Interviewer: The target is an acyl carrier protein from Bacillales: MSVKKQVCVLLSDQGCGVLPVDEIGEDMGLFEIGFDSLRYMEFIVLLEEHYGIQWPDDALEISSATKVKDMIGVLEGCL

The starting antibody Fv is: VH: EVQLVQSGAEVKKPGSSVKVSCKASGYTFTSYSMHWVRQAPGQGLEWIGYINPSSGTTKYAQKFQGRVTLTSDKSTSTAYMELSSLRSEDTAVYYCARENTYDTILDVWGQGTTVTVSS VL: DIQMTQSPSSLSASVGDRVTITCRASEHIYIFVSWYQQKPGKVPKLLIYNADDLQEGVPSRFSGSGSGTDFTLTISSLQPEDVATYYCQHNLRPFWTFGQGTRLEIK

Computed backbone of the complex, before any changes:
């Protein structure tokens, strides 16, 4: 619950992204919400700093199929 | 149950150092960062810094850079705060507090250690 | 370091009053604000996190709001046991900072 809210805020125009937080759904793709490779890396760095974690190397790669909920799932596995 | 038990009160002279301990029990010590917060008499809470016991990573408030050292001992589940070059304004109650990383909050606090610095 | 400035520094209110305490961050901190209550002689207790999420076991008369730089703690109907000092605290990376505190008393 809390992690989903925090991740969506950080993916929004309040954070590293371009859309308002209320336009971000967990079934949406990262490219669909306007992320590119630069915004994505900024987001990962922000998560690592904020949560004090190291993002898994095997989860760094993203594609057009990568969704918001996939990012939440990886983060929850680190916690 | 989760507990943080701190070392006893200290009386120190200006220019000396103090090392406060915080013994953790009831949880996996290396899974949670430990923060240190102080409160001078009649004053507010002041964040000092944290240590991640798993990685050894530390961060310190700018005010304490160069004077504070945070360490931990995994084998005894104990965190330590050492503050050097003590001054009278360092007189305070010093708390350790466990970070719940999932919510980024301080969910368990130690009982506090009174450090008095007087000439 | 990001500074957190609380208003007012102290206030007195009557039982049953609605009480509002504000906190302003010197930089944008999204929703990464917590509110703590400290009663005399006690350790601080968490009330609110993520700006508006109520900690388990905290009475529903407490609520939080805000995002960005301006945040509010509200007590909808003040009770005698709410006499305490209240602190906001930001926890956005890499440093954390407490506000200076707001002392709340009953008239």
């Amino acid at each position: 619950m809390s992690v989903k809210k925090q991740v969506c805020v950080l993916l929004s125009d309040q954070g590293c992204g371009v859309l308002p937080v209320d336009e971000i759904g967990e079934d949406m793709g990262l490219f669909e919400i306007g992320f590119d490779s630069l915004r994505y890396m900024e987001f990962i760095v922000l998560l690592e700093e904020h949560y004090g974690i190291q993002w898994p190397d095997d989860a760094l790669e993203i594609s057009s199929a990568t969704k918001v909920k996939d990012m939440i799932g990886v983060l929850e596995g680190c916690l | 149950e989760v507990q943080l038990v701190q070392s006893g009160a200290e009386v120190k002279k200006p220019g000396s150092s103090v090392k406060v301990s915080c013994k953790a029990s009831g949880y996996t010590f290396t899974s949670y960062s430990m923060h240190w917060v102080r409160q001078a008499p009649g004053q507010g809470l002041e964040w000092i810094g944290y240590i991640n016991p798993s990685s050894g990573t530390t961060k310190y408030a700018q005010k304490f850079q160069g004077r504070v050292t945070l360490t931990s001992d995994k084998s005894t589940s104990t965190a330590y705060m050492e503050l050097s070059s003590l001054r009278s304004e360092d007189t305070a109650v010093y708390y350790c507090a466990r970070e719940n990383t999932y919510d980024t909050i301080l969910d368990v606090w130690g009982q506090g250690t009174t450090v008095t610095v007087s000439s | 370091d990001i500074q957190m400035t609380q208003s007012p520094s102290s206030l007195s209110a009557s039982v049953g009053d609605r009480v509002t305490i504000t906190c302003r961050a010197s930089e944008h901190i999204y929703i990464f604000v917590s509110w703590y209550q400290q009663k005399p002689g006690k350790v601080p207790k968490l009330l609110i996190y993520n700006a508006d999420d109520l900690q388990e076991g905290v009475p529903s008369r407490f609520s939080g709001s805000g995002s960005g730089t301006d945040f509010t703690l509200t007590i909808s109907s003040l009770q005698p046991e709410d006499v305490a000092t209240y602190y906001c605290q930001h926890n956005l990376r890499p440093f954390w900072t407490f506000g200076q505190g707001t002392r709340l008393e009953i008239k």

Where do they meet?

Designer: On a largely helical face of the target. The VL loops cover K5, Q6, V9, L10 and H50, while CDR-H3 reaches S2, V3, H50 and L79. Numbering is sequential along each chain; antibody residues carry VH or VL, and the rest are the target's. All structures and binding effects here are computed, not measured.

Interviewer: The first round combines VH T101S, VL I31S and VL N50R. What happens?

Designer: Predicted binding is much weaker, so the starting design remains the template, our best so far. VL I31 rests against K5, Q6 and V9, and VL N50 hydrogen-bonds to S2 and Q6. Serine offers less surface, and arginine near K5 may be repelled, but the variant cannot be placed reliably enough to tell.

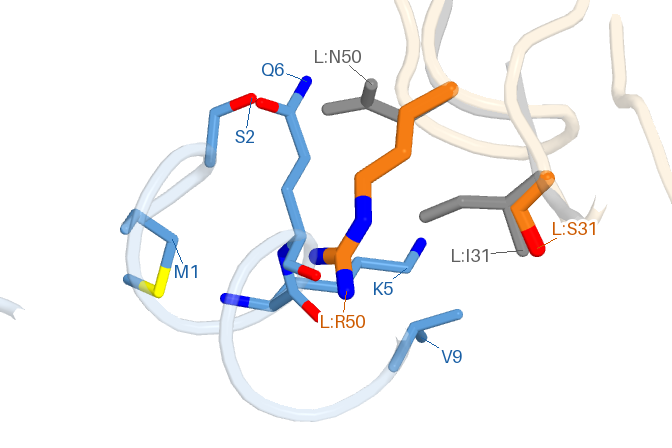
VL N50R and VL I31S laid onto the template's pose near M1, S2, K5, Q6 and V9, with old side chains gray, new ones orange and target residues blue. Dashes in these pictures mark polar contacts in a single prediction; the text goes by what most predictions agree on, which may be fewer bonds.

Interviewer: What about VH D103E?

Designer: It is predicted to bind more tightly and becomes the template. The longer side chain trades a hydrogen bond to S2 for packing on M1. Neighbouring VH Y102 gains M1 contact and a backbone hydrogen bond to Q6, apparently outweighing the bonds VL N50 loses.

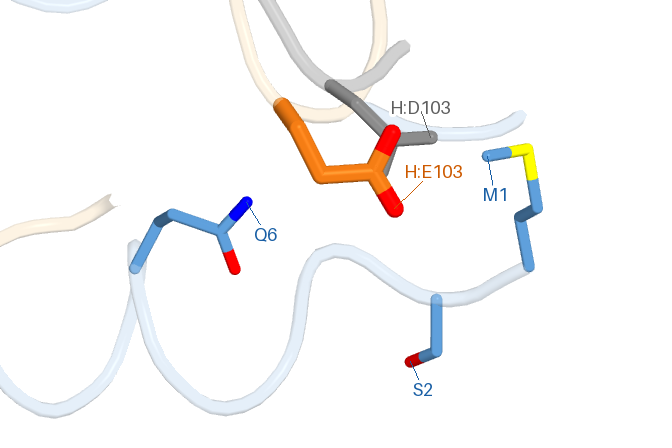
VH D103E with target M1, S2 and Q6.

Interviewer: And VH T101R?

Designer: Predicted binding is about level, and the template stays. Both side chains only graze Y51 and L79, and new contacts nearby bring no net benefit.

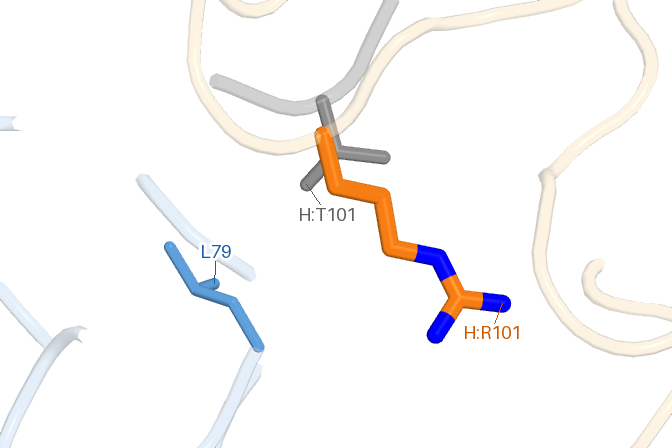
VH T101R with target L79.

Interviewer: How do VH Y102D and VL N50E fare?

Designer: The pair is predicted to bind much more weakly and is dropped. VL E50 forms a salt bridge with K5, but the pose shifts. VH D102 keeps only M1, giving up V3, L79 and the Q6 bond. A small acid probably suits that greasy patch poorly.

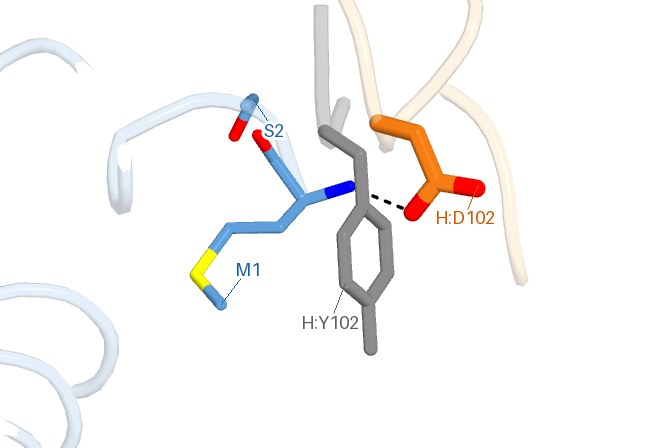
VH Y102D near target M1 and S2, with the old binder laid onto the new pose.

Interviewer: What of VH Y102R, VL D52G and VL N91K?

Designer: Modelled binding weakens, so none is kept. VH R102 retains the backbone bond to Q6 but not the ring's packing, and VL G52 forfeits a salt bridge to K5. Gains such as VL K91 against H50 seem not to compensate.

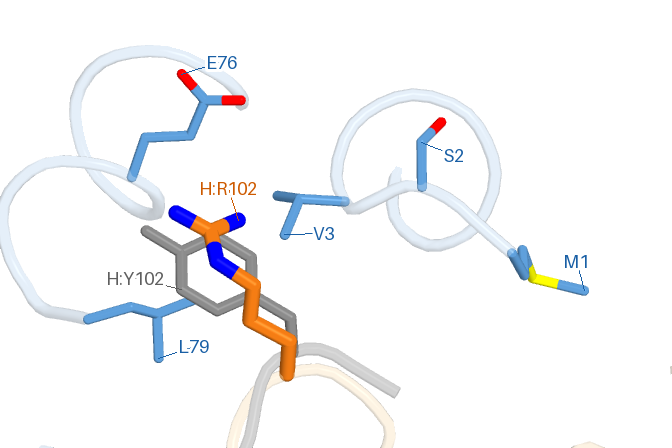
VH Y102R with target M1, S2, V3, E76 and L79.

Interviewer: Suppose we make VH N100G, VL N91P and VL R93I?

Designer: Much weaker binding is predicted, and the template holds. Isoleucine cannot copy the side-chain hydrogen bond from VL R93 to the H50 backbone, and glycine and proline may disturb the loops. Without a trustworthy pose, that remains conjecture.

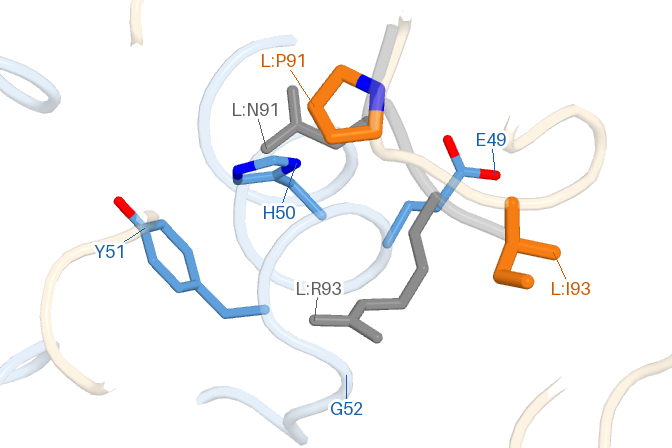
VL R93I and VL N91P laid onto the template's pose near target E49, H50, Y51 and G52.

Interviewer: And VH E103M?

Designer: The prediction is essentially unchanged, so glutamate stays. Both residues lie against M1, suggesting that reach matters more here than charge.

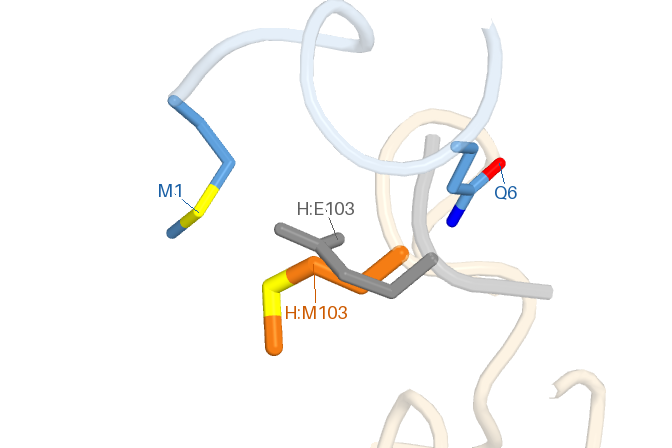
VH E103M with target M1 and Q6.

Interviewer: What comes of VH T101G with VL Y30N?

Designer: This variant is predicted to bind more weakly and is set aside. VL Y30 covers L10, G15 and L46, whereas asparagine moves to V9 and Q14, hydrogen-bonding to the latter. Lost hydrophobic contact may be the cost, though the glycine could also loosen CDR-H3.

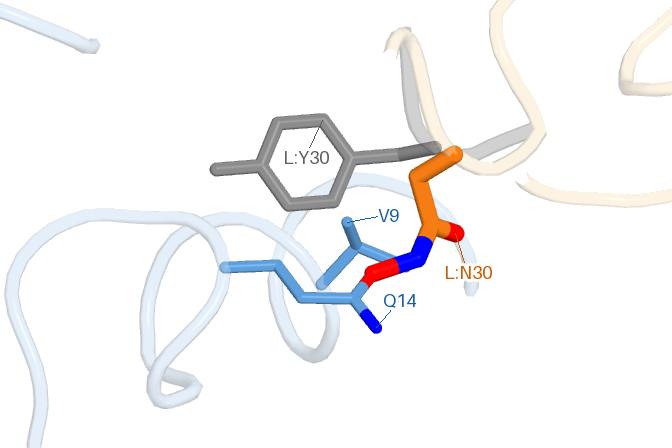
VL Y30N near target V9 and Q14, with the old binder laid onto the new pose.

Interviewer: What does VH Y102T do alone?

Designer: It weakens predicted binding, so tyrosine remains. Threonine merely brushes the surface, losing the packing on M1, V3 and L79 and the Q6 bond. This isolated change suggests the large ring matters.

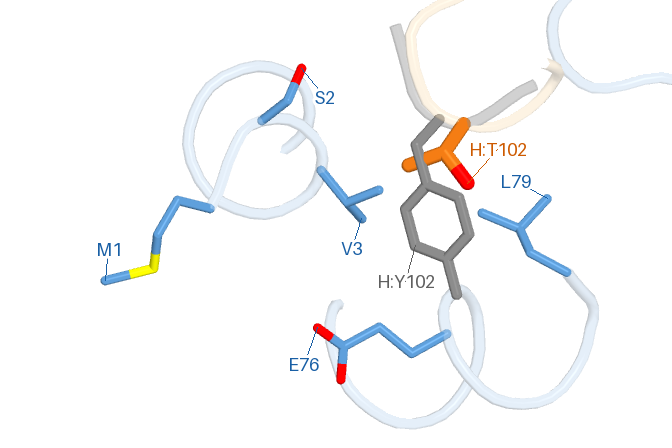
VH Y102T with target M1, S2, V3, E76 and L79.

Interviewer: How about VL F32M and VL R93Q?

Designer: Together they are predicted to bind more weakly, and neither carries forward. Methionine still reaches L10 and H50, but glutamine loses arginine's hydrogen bond to the H50 backbone, and VH Y102 loses its bond to Q6. Either mutation could be responsible.

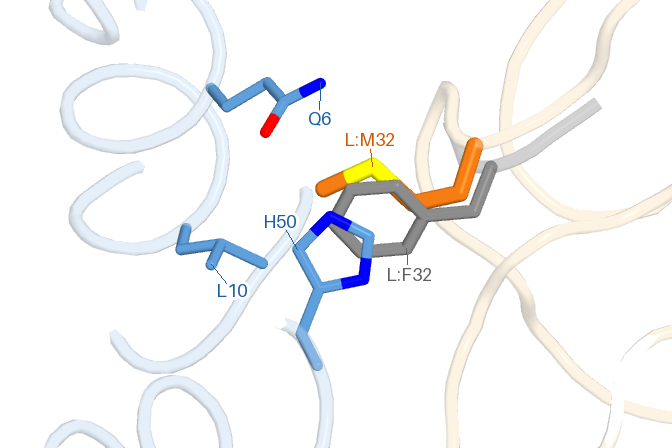
VL F32M with target Q6, L10 and H50.

Interviewer: And VH S33F, VL Y30L and VL P94G?

Designer: The trio is predicted to bind much more tightly, making it the new template. VH F33 reaches G52, where serine had no lasting contact. VL L30 settles on V9, L10 and Q14 in place of tyrosine's L10, G15 and L46, and VL R93 picks up L46. VL G94 forms a backbone-to-backbone hydrogen bond with E49, plausibly because glycine supplies the NH that proline lacks. Their shares cannot be separated.

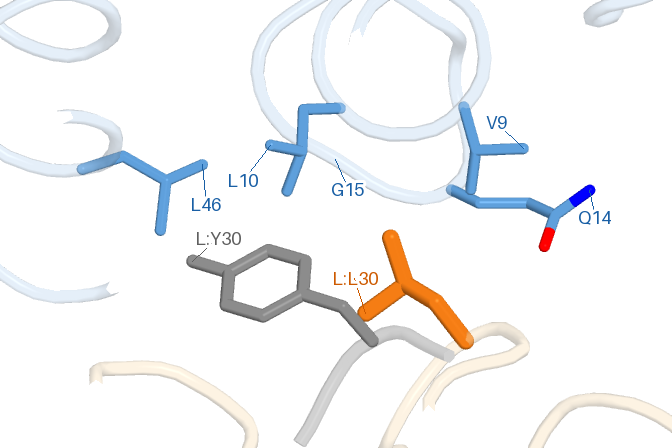
VL Y30L with target V9, L10, Q14, G15 and L46.

Interviewer: What follows from VL Y49A with VL G94T?

Designer: Predicted binding falls sharply, and both are discarded. VL T94 touches E49 but loses the backbone bond, perhaps lacking glycine's flexibility, and VL L30 leaves L10. The framework residue VL Y49 only skims M1, though it might support nearby loops.

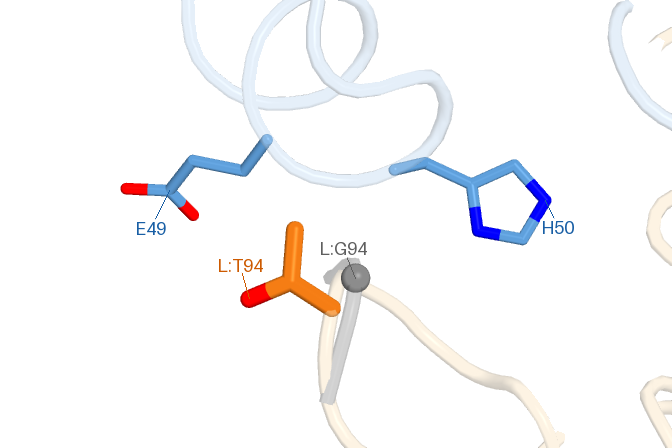
VL G94T with target E49 and H50.

Interviewer: What about VL F32I?

Designer: It is predicted to bind much more weakly, so phenylalanine stays. The ring spans Q6, L10 and H50, and the variant has no dependable pose. Hydrophobicity alone seems insufficient; a shorter, branched side chain probably fits badly.

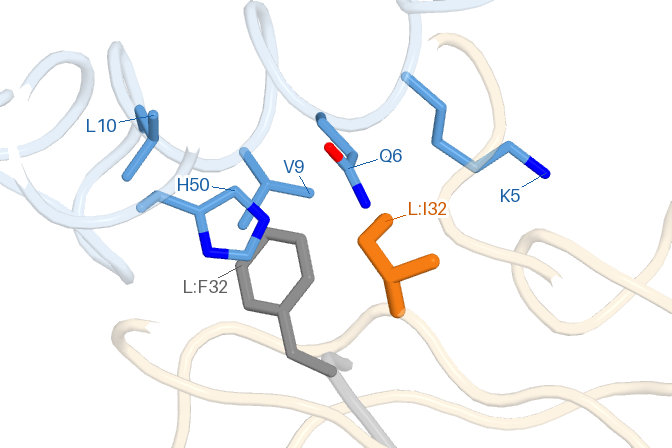
VL F32I with target K5, Q6, V9, L10 and H50.

Interviewer: And VH T104L with VL W96R?

Designer: Tighter binding is predicted, and both enter the template. Threonine contacts Y51, while leucine covers H50 too, and VH T101 now rests on L79. Neither residue at VL 96 steadily touches the target, so contacts don't explain any part it plays.

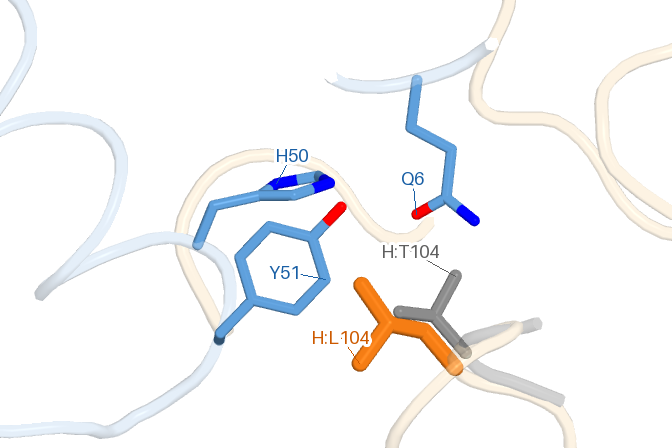
VH T104L with target Q6, H50 and Y51.

Interviewer: How do VH F33L, VH L104R and VL L30F do?

Designer: They are predicted to bind much more weakly, leaving the template unchanged. VH L33 loses G52. VH R104 swaps packing on H50 for a hydrogen bond to its backbone, and VL F30 shifts from V9 and Q14 toward G15 and L46. VL N91 also loses its H50 bond, so the damage may be shared.

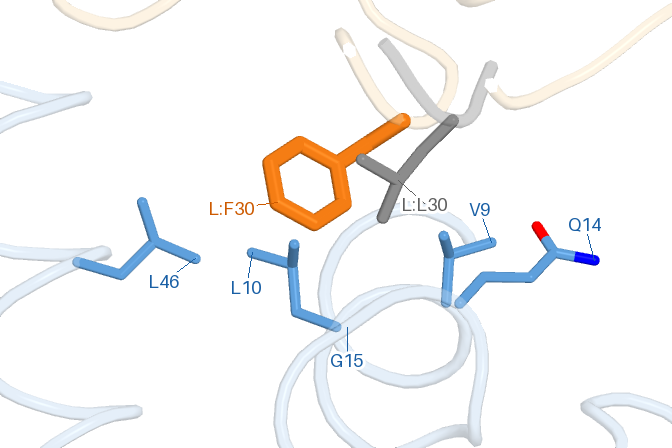
VL L30F with target V9, L10, Q14, G15 and L46.

Interviewer: And VH L104V?

Designer: Computed binding is weaker, so leucine stays. Valine keeps Y51 but misses H50, and VH T101 lets go of L79. Leucine's extra length seems to matter.

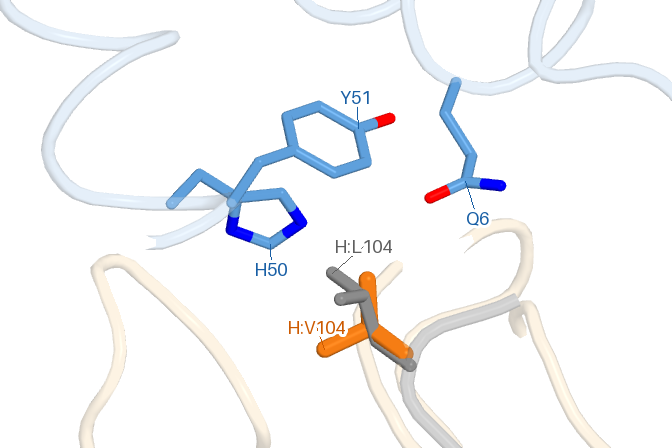
VH L104V with target Q6, H50 and Y51.

Interviewer: What about VH I105T, VL L30Y and VL R93G?

Designer: The combination is predicted to bind more weakly and is not kept. VL G93 preserves its backbone bond to H50 but loses arginine's L46 packing and E49 salt bridge, while VL Y30 gives up L10. Both losses plausibly contribute; VH 105 has no steady contact either way.

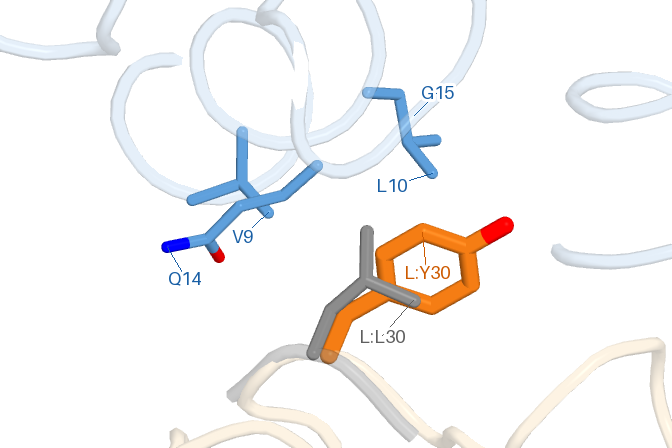
VL L30Y with target V9, L10, Q14 and G15.

Interviewer: Which design comes out best?

Designer: The one carrying VH S33F, VH D103E, VH T104L, VL Y30L, VL P94G and VL W96R. It has a confidently modelled interface and is predicted to bind much more tightly than the start: VH: EVQLVQSGAEVKKPGSSVKVSCKASGYTFTSYFMHWVRQAPGQGLEWIGYINPSSGTTKYAQKFQGRVTLTSDKSTSTAYMELSSLRSEDTAVYYCARENTYELILDVWGQGTTVTVSS VL: DIQMTQSPSSLSASVGDRVTITCRASEHILIFVSWYQQKPGKVPKLLIYNADDLQEGVPSRFSGSGSGTDFTLTISSLQPEDVATYYCQHNLRGFRTFGQGTRLEIK

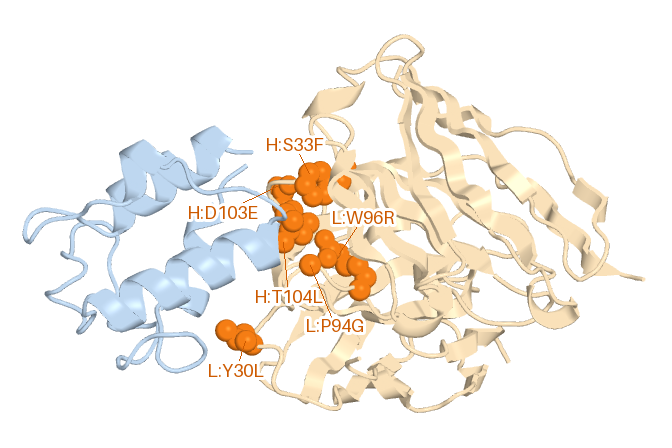
The final complex, with the target pale blue, the binder pale orange and side chains differing from the start as orange spheres.

Interviewer: So what does this target want?

Designer: The predictions favor well-fitted hydrophobic side chains: tyrosine at VH 102 over M1, V3 and L79, phenylalanine at VL 32 across Q6, L10 and H50, and leucine at VH 104 on H50 and Y51. VH 103 does better with glutamate or methionine than with shorter aspartate.

With evidence only from combined mutations, they also favor VH F33 on G52, VL L30 and VL I31 around V9, an acid at VL 52 beside K5, and VL R93 and VL G94 engaging E49. They disfavor shrinking the central side chains or replacing their packing with charge, since a new salt bridge or hydrogen bond does not guarantee tighter predicted binding.